# Single replacements in a minibinder against a VapC family toxin

The binder covered a mostly helical surface of the target, a type II toxin-antitoxin system VapC family toxin. Methionine, alanine, valine and tyrosine side chains formed a largely nonpolar patch there, bordered by glutamates and lysines. The binder was a 65-residue miniprotein with three helices.

Target sequence: MNVLIDSCGWIEYFGKGPKINEYASFIDNANPKNYYTPSIVLYEVYKKIKKELSDEKAMEACAYIVSYTSIVSLDEKVAFAAADLSSEYGLPMADAVIMATAIMYEATIVTSDKHFEKLDDVRFIGA

Starting binder sequence: QKPPLPYLIGEGSIEQQIALLEDMKSPVEALLKAAKARGDSKERIEILERLIRVLQKRIDRLRAQ

Co-folded model of the target and the binder:
């Protein structure tokens, strides 16, 4: 099974939020062979951890993601696919890039974002 | 080979925290070696080096305790 952990999942994991145990069941098994991270997720995680914790913890969080997942760049293939998905599903740009990447790598999206709740191949983690 | 990750960054014994940070460092070092071999940009190489330095700095602090 291929996996894509959404930004909110990483933020929950590193920030020790209330859903940490549900995300840890996926993140503790992270492996670059089957875990894929869109570069927009690195952006969102870095920005959030830097704001809420520290510059050092933000860099460590990003090092964790880079170490245990394969980073997927926003190239023209992802960009065109994401634009089409954004139009079709009414998704914000970041969610559309995440969905396009998940489709490209046949990955299950693990997320608490309600934009994804009703979509196929999503593991929704709600409270 | 990837060890189980029973703890978050900064949790567990000093030895467990160091073990996690060392395990994180190895894949980034491999990425850096490959990036240099490909002739990737200075910016790409500098980001990977910075990630390694952050990890090593934390390891050094933990070992000094």
């Amino acid at each position: 099974m291929n996996v894509l952990i959404d930004s909110c999942g990483w933020i929950e994991y590193f920030g020790k939020g209330p859903k940490i145990n549900e995300y840890a069941s996926f993140i503790d098994n992270a492996n670059p062979k089957n875990y894929y991270t869109p570069s927009i997720v690195l952006y969102e995680v870095y920005k959030k951890i830097k704001k809420e914790l520290s510059d050092e913890k933000a860099m460590e969080a990003c090092a964790y993601i880079v170490s245990y997942t394969s980073i997927v760049s926003l190239d023209e293939k992802v960009a065109f696919a994401a634009a089409d998905l954004s139009s079709e599903y009414g998704l914000p740009m970041a969610d559309a890039v995440i969905m396009a990447t998940a489709i490209m790598y046949e990955a299950t999206i693990v997320t608490s974002d309600k934009h994804f709740e009703k979509l196929d191949d999503v593991r929704f983690i709600g409270a | 080979q990837k060890p189980p990750l029973p703890y978050l960054i900064g949790e567990g014994s000093i030895e467990q925290q160091i073990a996690l940070l060392e395990d994180m460092k190895s894949p980034v070092e491999a990425l850096l070696k490959a990036a240099k071999a490909r002739g990737d940009s200075k910016e790409r190489i500098e980001i990977l080096e910075r990630l390694i330095r952050v990890l090593q700095k934390r390891i050094d602090r933990l070992r000094a305790q």

All structures and all shifts in binding came from computation, with none measured by experiment. Each round made one replacement in the incumbent, the best design up to that point, and ranked the variant against it.

## Round 1: L5A

L5, in the binder's first helix, only grazed target D28. With alanine in its place the design ranked worse, and leucine stayed. The variant could not be placed reliably on the target, and leucine's marginal contact did not explain the loss.

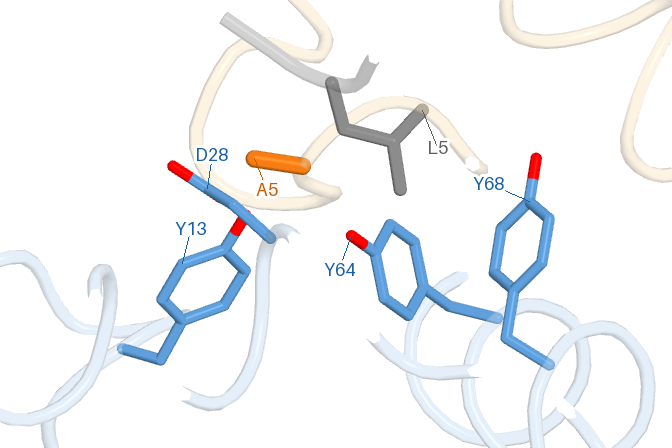
L5A laid onto the incumbent's pose, with the old side chain in gray, the new one in orange and target Y13, D28, Y64 and Y68 in blue. In every panel, a dashed line is a polar contact in that particular model; the text goes by what most predictions agree on, which may be fewer bonds.

## Round 2: R58M

Binder R58, in helix 3, formed a salt bridge with target E60 while lying near the like charge of target K57. Computed binding went down with methionine, which was discarded. The resulting pose was uncertain, but losing a polar partner for E60 probably cost more than any relief from repulsion gained.

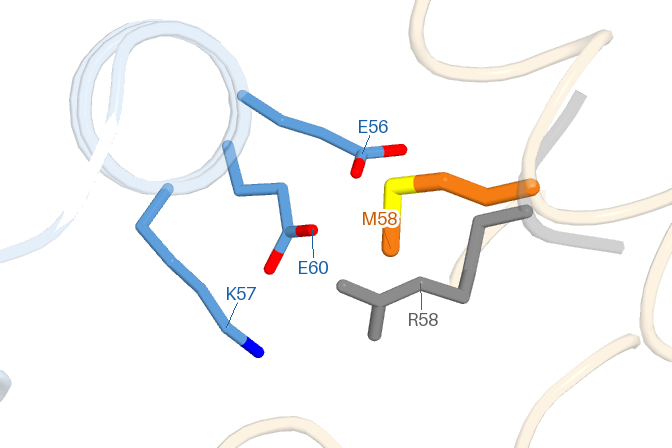
R58M with target E56, K57 and E60.

## Round 3: R50A

Alanine replaced binder R50, a helix 3 residue that rested against target M59. The replacement was expected to hurt and was not kept. No dependable pose emerged. Arginine's long aliphatic stem can pack against methionine, and alanine was presumably too short to do so.

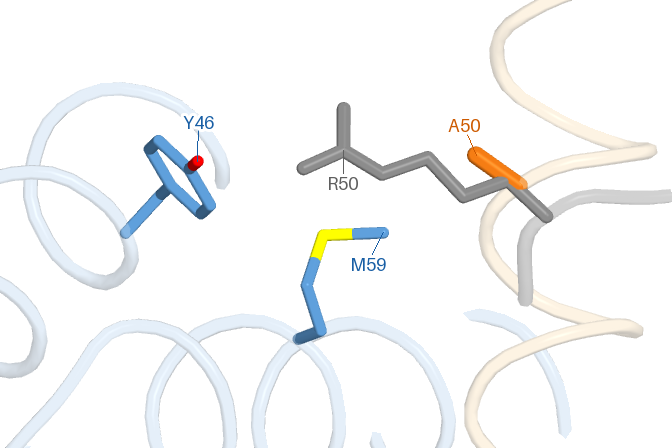
R50A with target Y46 and M59.

## Round 4: K2T

K2, in the binder's N-terminal loop, hydrogen-bonded to the backbone of target A30 and touched both A30 and Y68. The threonine variant ranked worse, leaving the incumbent unchanged. Its placement was unresolved, though a short, branched side chain may have been unable to span the same gap.

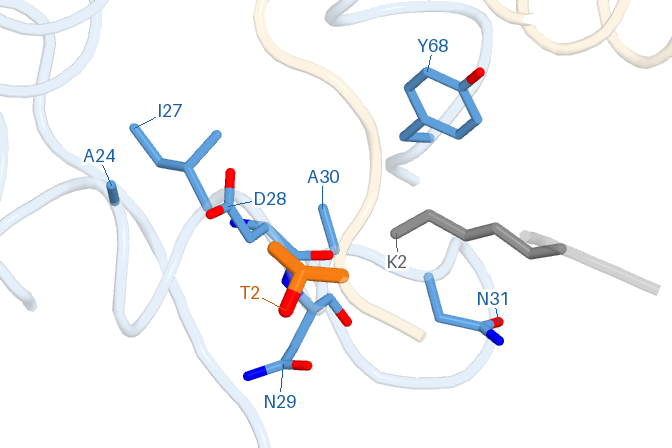
K2T laid onto the incumbent's pose, near target D28, A30 and Y68.

## Round 5: D23L

Binder D23, in helix 2, made a hydrogen bond with target Y68. Leucine sent computed binding sharply down and was rejected. The model gave no trustworthy complex. Leucine resembles aspartate in shape but cannot accept a hydrogen bond from a tyrosine hydroxyl, which suggested that this bond mattered.

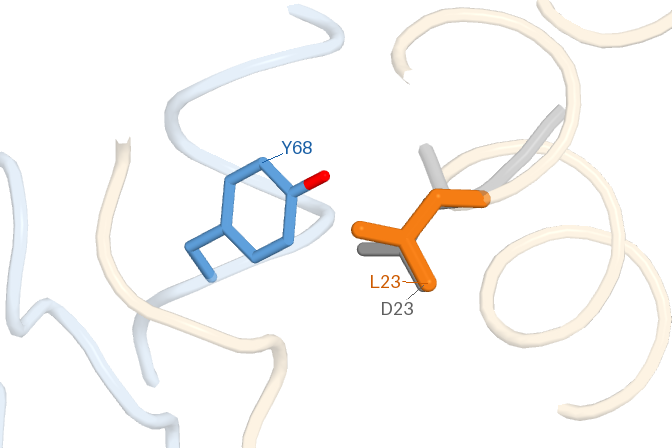
D23L laid onto the incumbent's pose, beside target Y68.

## Round 6: R58N

Asparagine took the place of binder R58, the salt-bridge partner of target E60. This variant ranked far worse, so arginine remained. No pose could be assigned with confidence. Although polar, asparagine is uncharged and may have been too short to engage the glutamate; why it fared worse than methionine was unclear.

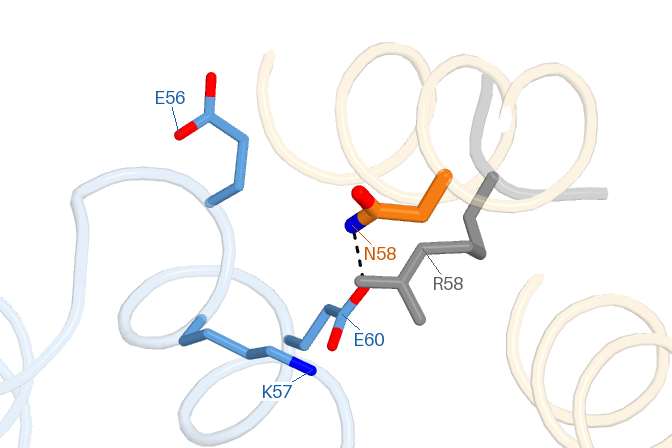
R58N with target E56, K57 and E60.

## Round 7: E11G

Binder E11, in the loop after helix 1, lay against target K16 and formed a salt bridge with it. Glycine was expected to hurt, and the incumbent stood. The binding geometry was left in doubt. Loss of the charge pair, a more flexible loop or both could have been responsible.

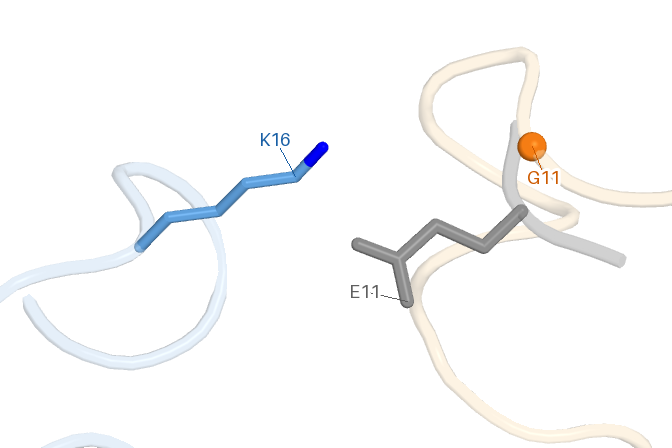
E11G with target K16.

## Round 8: K2I

Isoleucine replaced binder K2, which reached the backbone of target A30 and the side of Y68. Computed binding fell, and lysine was retained. Again the model did not settle on a pose. As with threonine, a branched side chain lacking lysine's reach and charged tip seemed a poor match.

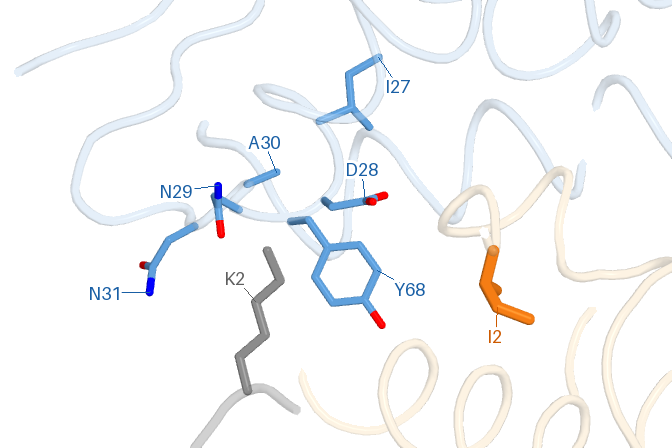
K2I laid onto the incumbent's pose, near target D28, A30 and Y68.

## Round 9: V28I

Binder V28, in helix 2, made only glancing contact with target A63, V66 and S67. With isoleucine the design ranked far better and became the incumbent.

I28 packed against target A63 and S67, while binder K2 stopped packing against target A30. Isoleucine keeps valine's branching and adds one carbon, which probably closed a gap between the binder and the target helix at the center of the interface.

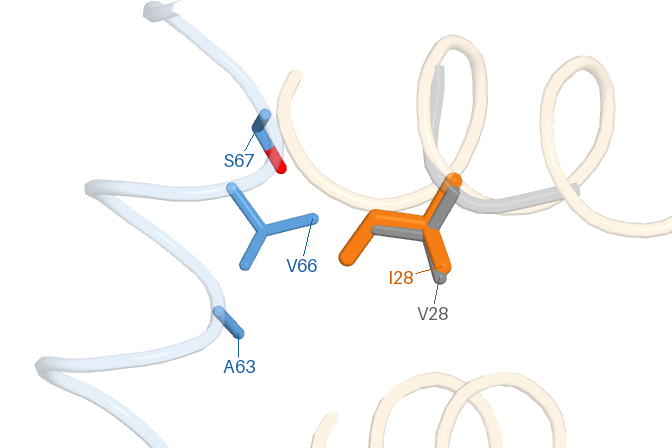
V28I with target A63, V66 and S67.

## Round 10: L51E

Binder L51, in helix 3, sat on the nonpolar patch of target M59, A63 and V66. Glutamate caused a large drop in computed binding and was not carried forward.

The binder adopted a different pose, with E51 touching target I71 and S73 and hydrogen-bonding to the latter. Burying a carboxylate among nonpolar side chains is costly, so the new contacts likely reflected displacement from the original site.

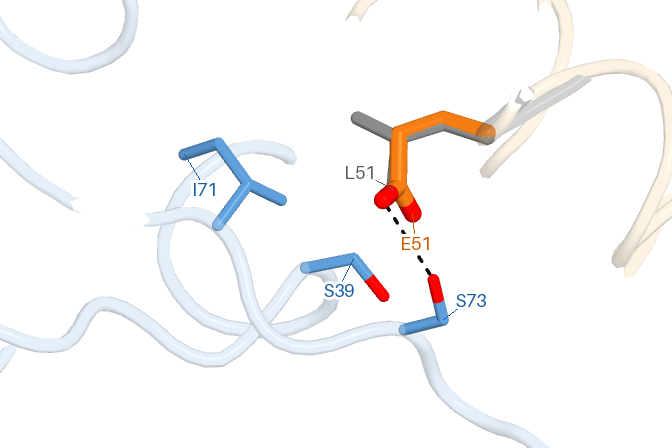
L51E with the incumbent laid onto the new pose, near target S39, I71 and S73.

## Round 11: L8A

In the incumbent, L8 of helix 1 contacted target F14 and K16. Trimming it to alanine left the ranking about the same, and leucine was kept. A8 merely brushed target Y13, so the leucine's packing appeared to contribute little in this design.

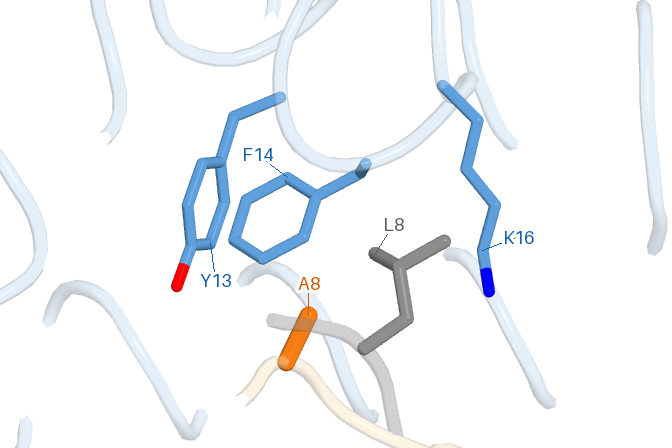
L8A with target Y13, F14 and K16.

## Round 12: K2R

Binder K2 now hydrogen-bonded to target Y64 and leaned on Y68. Arginine was expected neither to help nor to hurt, and it was not adopted. R2 preserved the Y68 contact and bonded to the backbone of target A30. A long, positively charged hydrogen-bond donor seemed to suit the position, although threonine and isoleucine had been tested in an earlier incumbent.

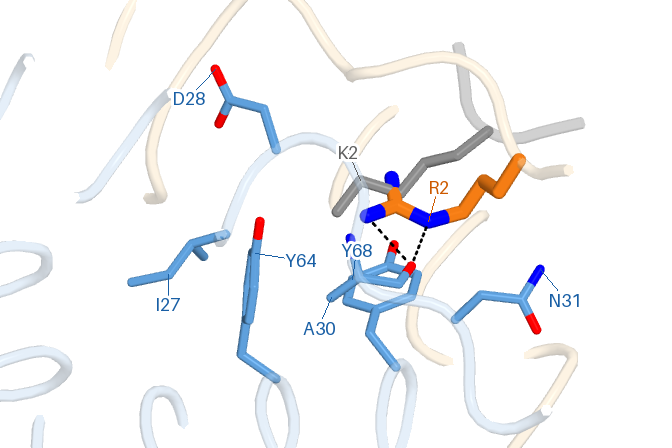
K2R with target A30, Y64 and Y68.

## Round 13: M24I

Binder M24, in helix 2, nestled among target A63, Y64 and Y68, and its backbone hydrogen-bonded to target S67. The isoleucine variant ranked worse and was set aside.

I24 held the other contacts but no longer reached Y68. Binder D23 also lost its hydrogen bond to that tyrosine, while binder K2 regained packing against target A30. Methionine's longer, unbranched chain probably helped keep helix 2 seated against Y68.

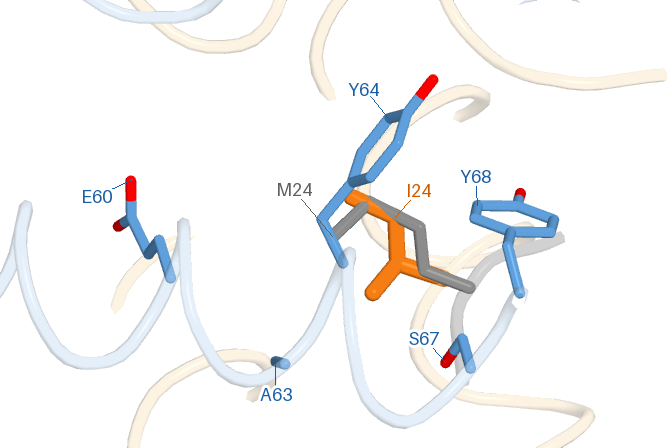
M24I with target A63, Y64, S67 and Y68.

## Round 14: R50W

Tryptophan replaced binder R50 where it lay against target M59. Computed binding went down steeply, and the incumbent held. The variant had no reliable pose, but the rigid ring may not have fitted where a flexible chain did. Since alanine had also ranked worse, arginine's shape or charge appeared to matter more than bulk alone.

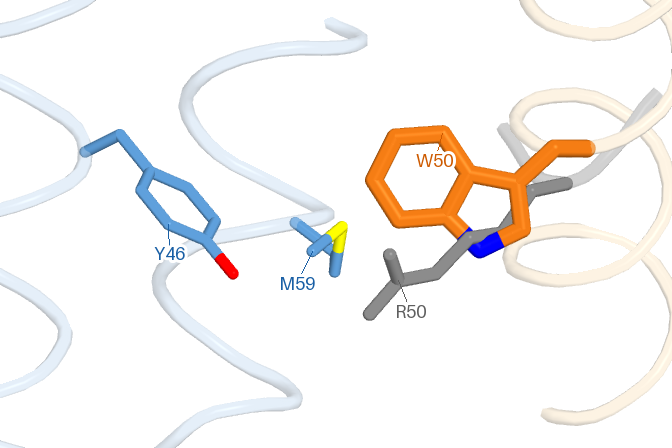
R50W with target Y46 and M59.

## Round 15: P6K

Binder P6, in helix 1, was scarcely in contact with target Y13. Lysine was expected to help, and the variant, which also carried V28I, became the incumbent.

The backbone of K6 hydrogen-bonded to target Y13. Nearby, binder K2 gained a bond to the backbone of target D28 and packing against A30, and binder L5 reached target I27. Proline restricts the backbone and lacks an amide hydrogen, so its removal may have let the N-terminal segment settle onto the target. Whether the lysine side chain itself mattered was not established.

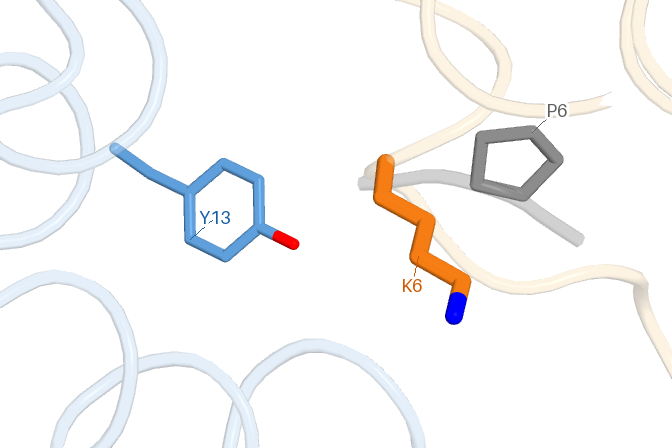
P6K with target Y13.

## Round 16: L5A

Binder L5 now packed against target Y13, F14, I27 and Y64, with its backbone hydrogen-bonded to target D28. Computed binding went up with alanine, which joined V28I and P6K in the incumbent.

A5 retained the Y13 and Y64 contacts and the bond to D28. Packing was lost between binder K2 and target A30, and between binder V54 and target E60, so the contacts did not account for the gain. The same replacement had ranked worse in round 1. Possibly a small, helix-favoring residue became useful only once the neighboring proline was gone and the segment lay closer to the target.

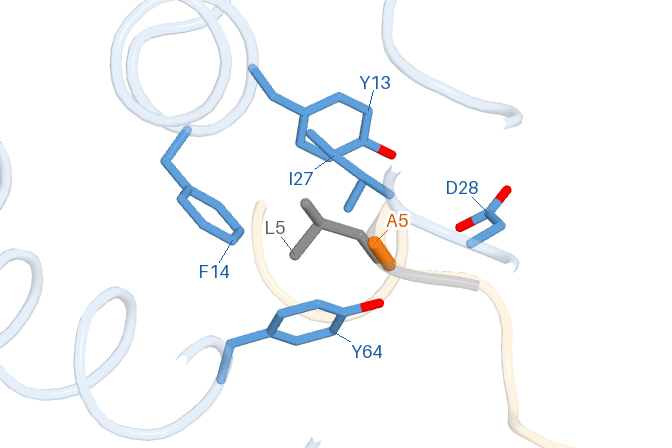
L5A with target Y13, F14, I27, D28 and Y64.

## Round 17: R58H

Binder R58 still paired with target E60, close to target K57. The histidine variant ranked about level with the incumbent, which kept its place.

H58 hydrogen-bonded to E60 and packed against it. Binder V54 also regained contact with E60, while the salt bridge from binder K57 to target E56 disappeared. Polar contact with E60 may thus have sufficed without a full positive charge, though methionine and asparagine had been tested only in the starting design.

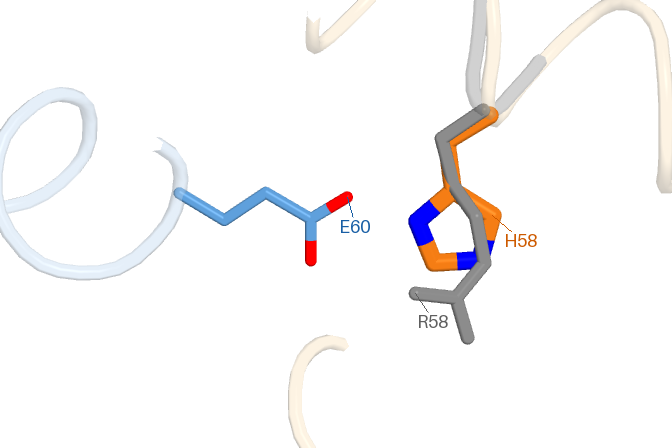
R58H with target E60.

## The final design: L5A, P6K and V28I

The best design overall was the incumbent from round 16. It ranked far better than the start, and its interface was predicted with confidence.

Final binder sequence: QKPPAKYLIGEGSIEQQIALLEDMKSPIEALLKAAKARGDSKERIEILERLIRVLQKRIDRLRAQ

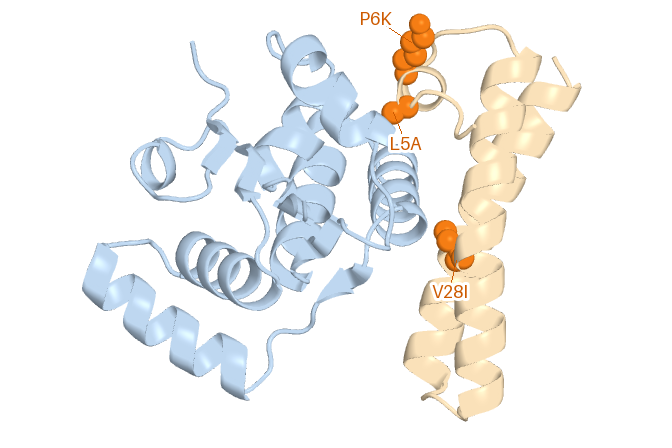
The whole final complex, with the target in pale blue, the binder in pale orange and the side chains changed by L5A, P6K and V28I as orange spheres.

## What the predictions favored against this target

At the center, the predictions favored close-fitting nonpolar side chains over the target helix running from M59 to Y68. Binder M24, I28 and L51 served this role, alongside the untested P27, V54 and L55. Isoleucine was much preferred to valine at position 28, and methionine was preferred to isoleucine at 24.

Around that core, the favored binder offered matching polar groups: aspartate at 23 for target Y68, arginine or histidine at 58 for target E60, and lysine or arginine at 2 for target Y64 or the backbone near A30. Arginine at 50 suited target M59. Near target Y13, the predictions favored lysine over proline at binder position 6, with alanine at 5 preferred only in the design already carrying V28I and P6K. Position 8 tolerated alanine.

The binder replacements to avoid were an acid at 51, leucine at 23, alanine or tryptophan at 50, methionine or asparagine at 58, short branched residues at 2 and glycine at 11. Most of these were tried only in the starting design, and position 5 showed that a predicted preference could reverse as the rest of the binder changed.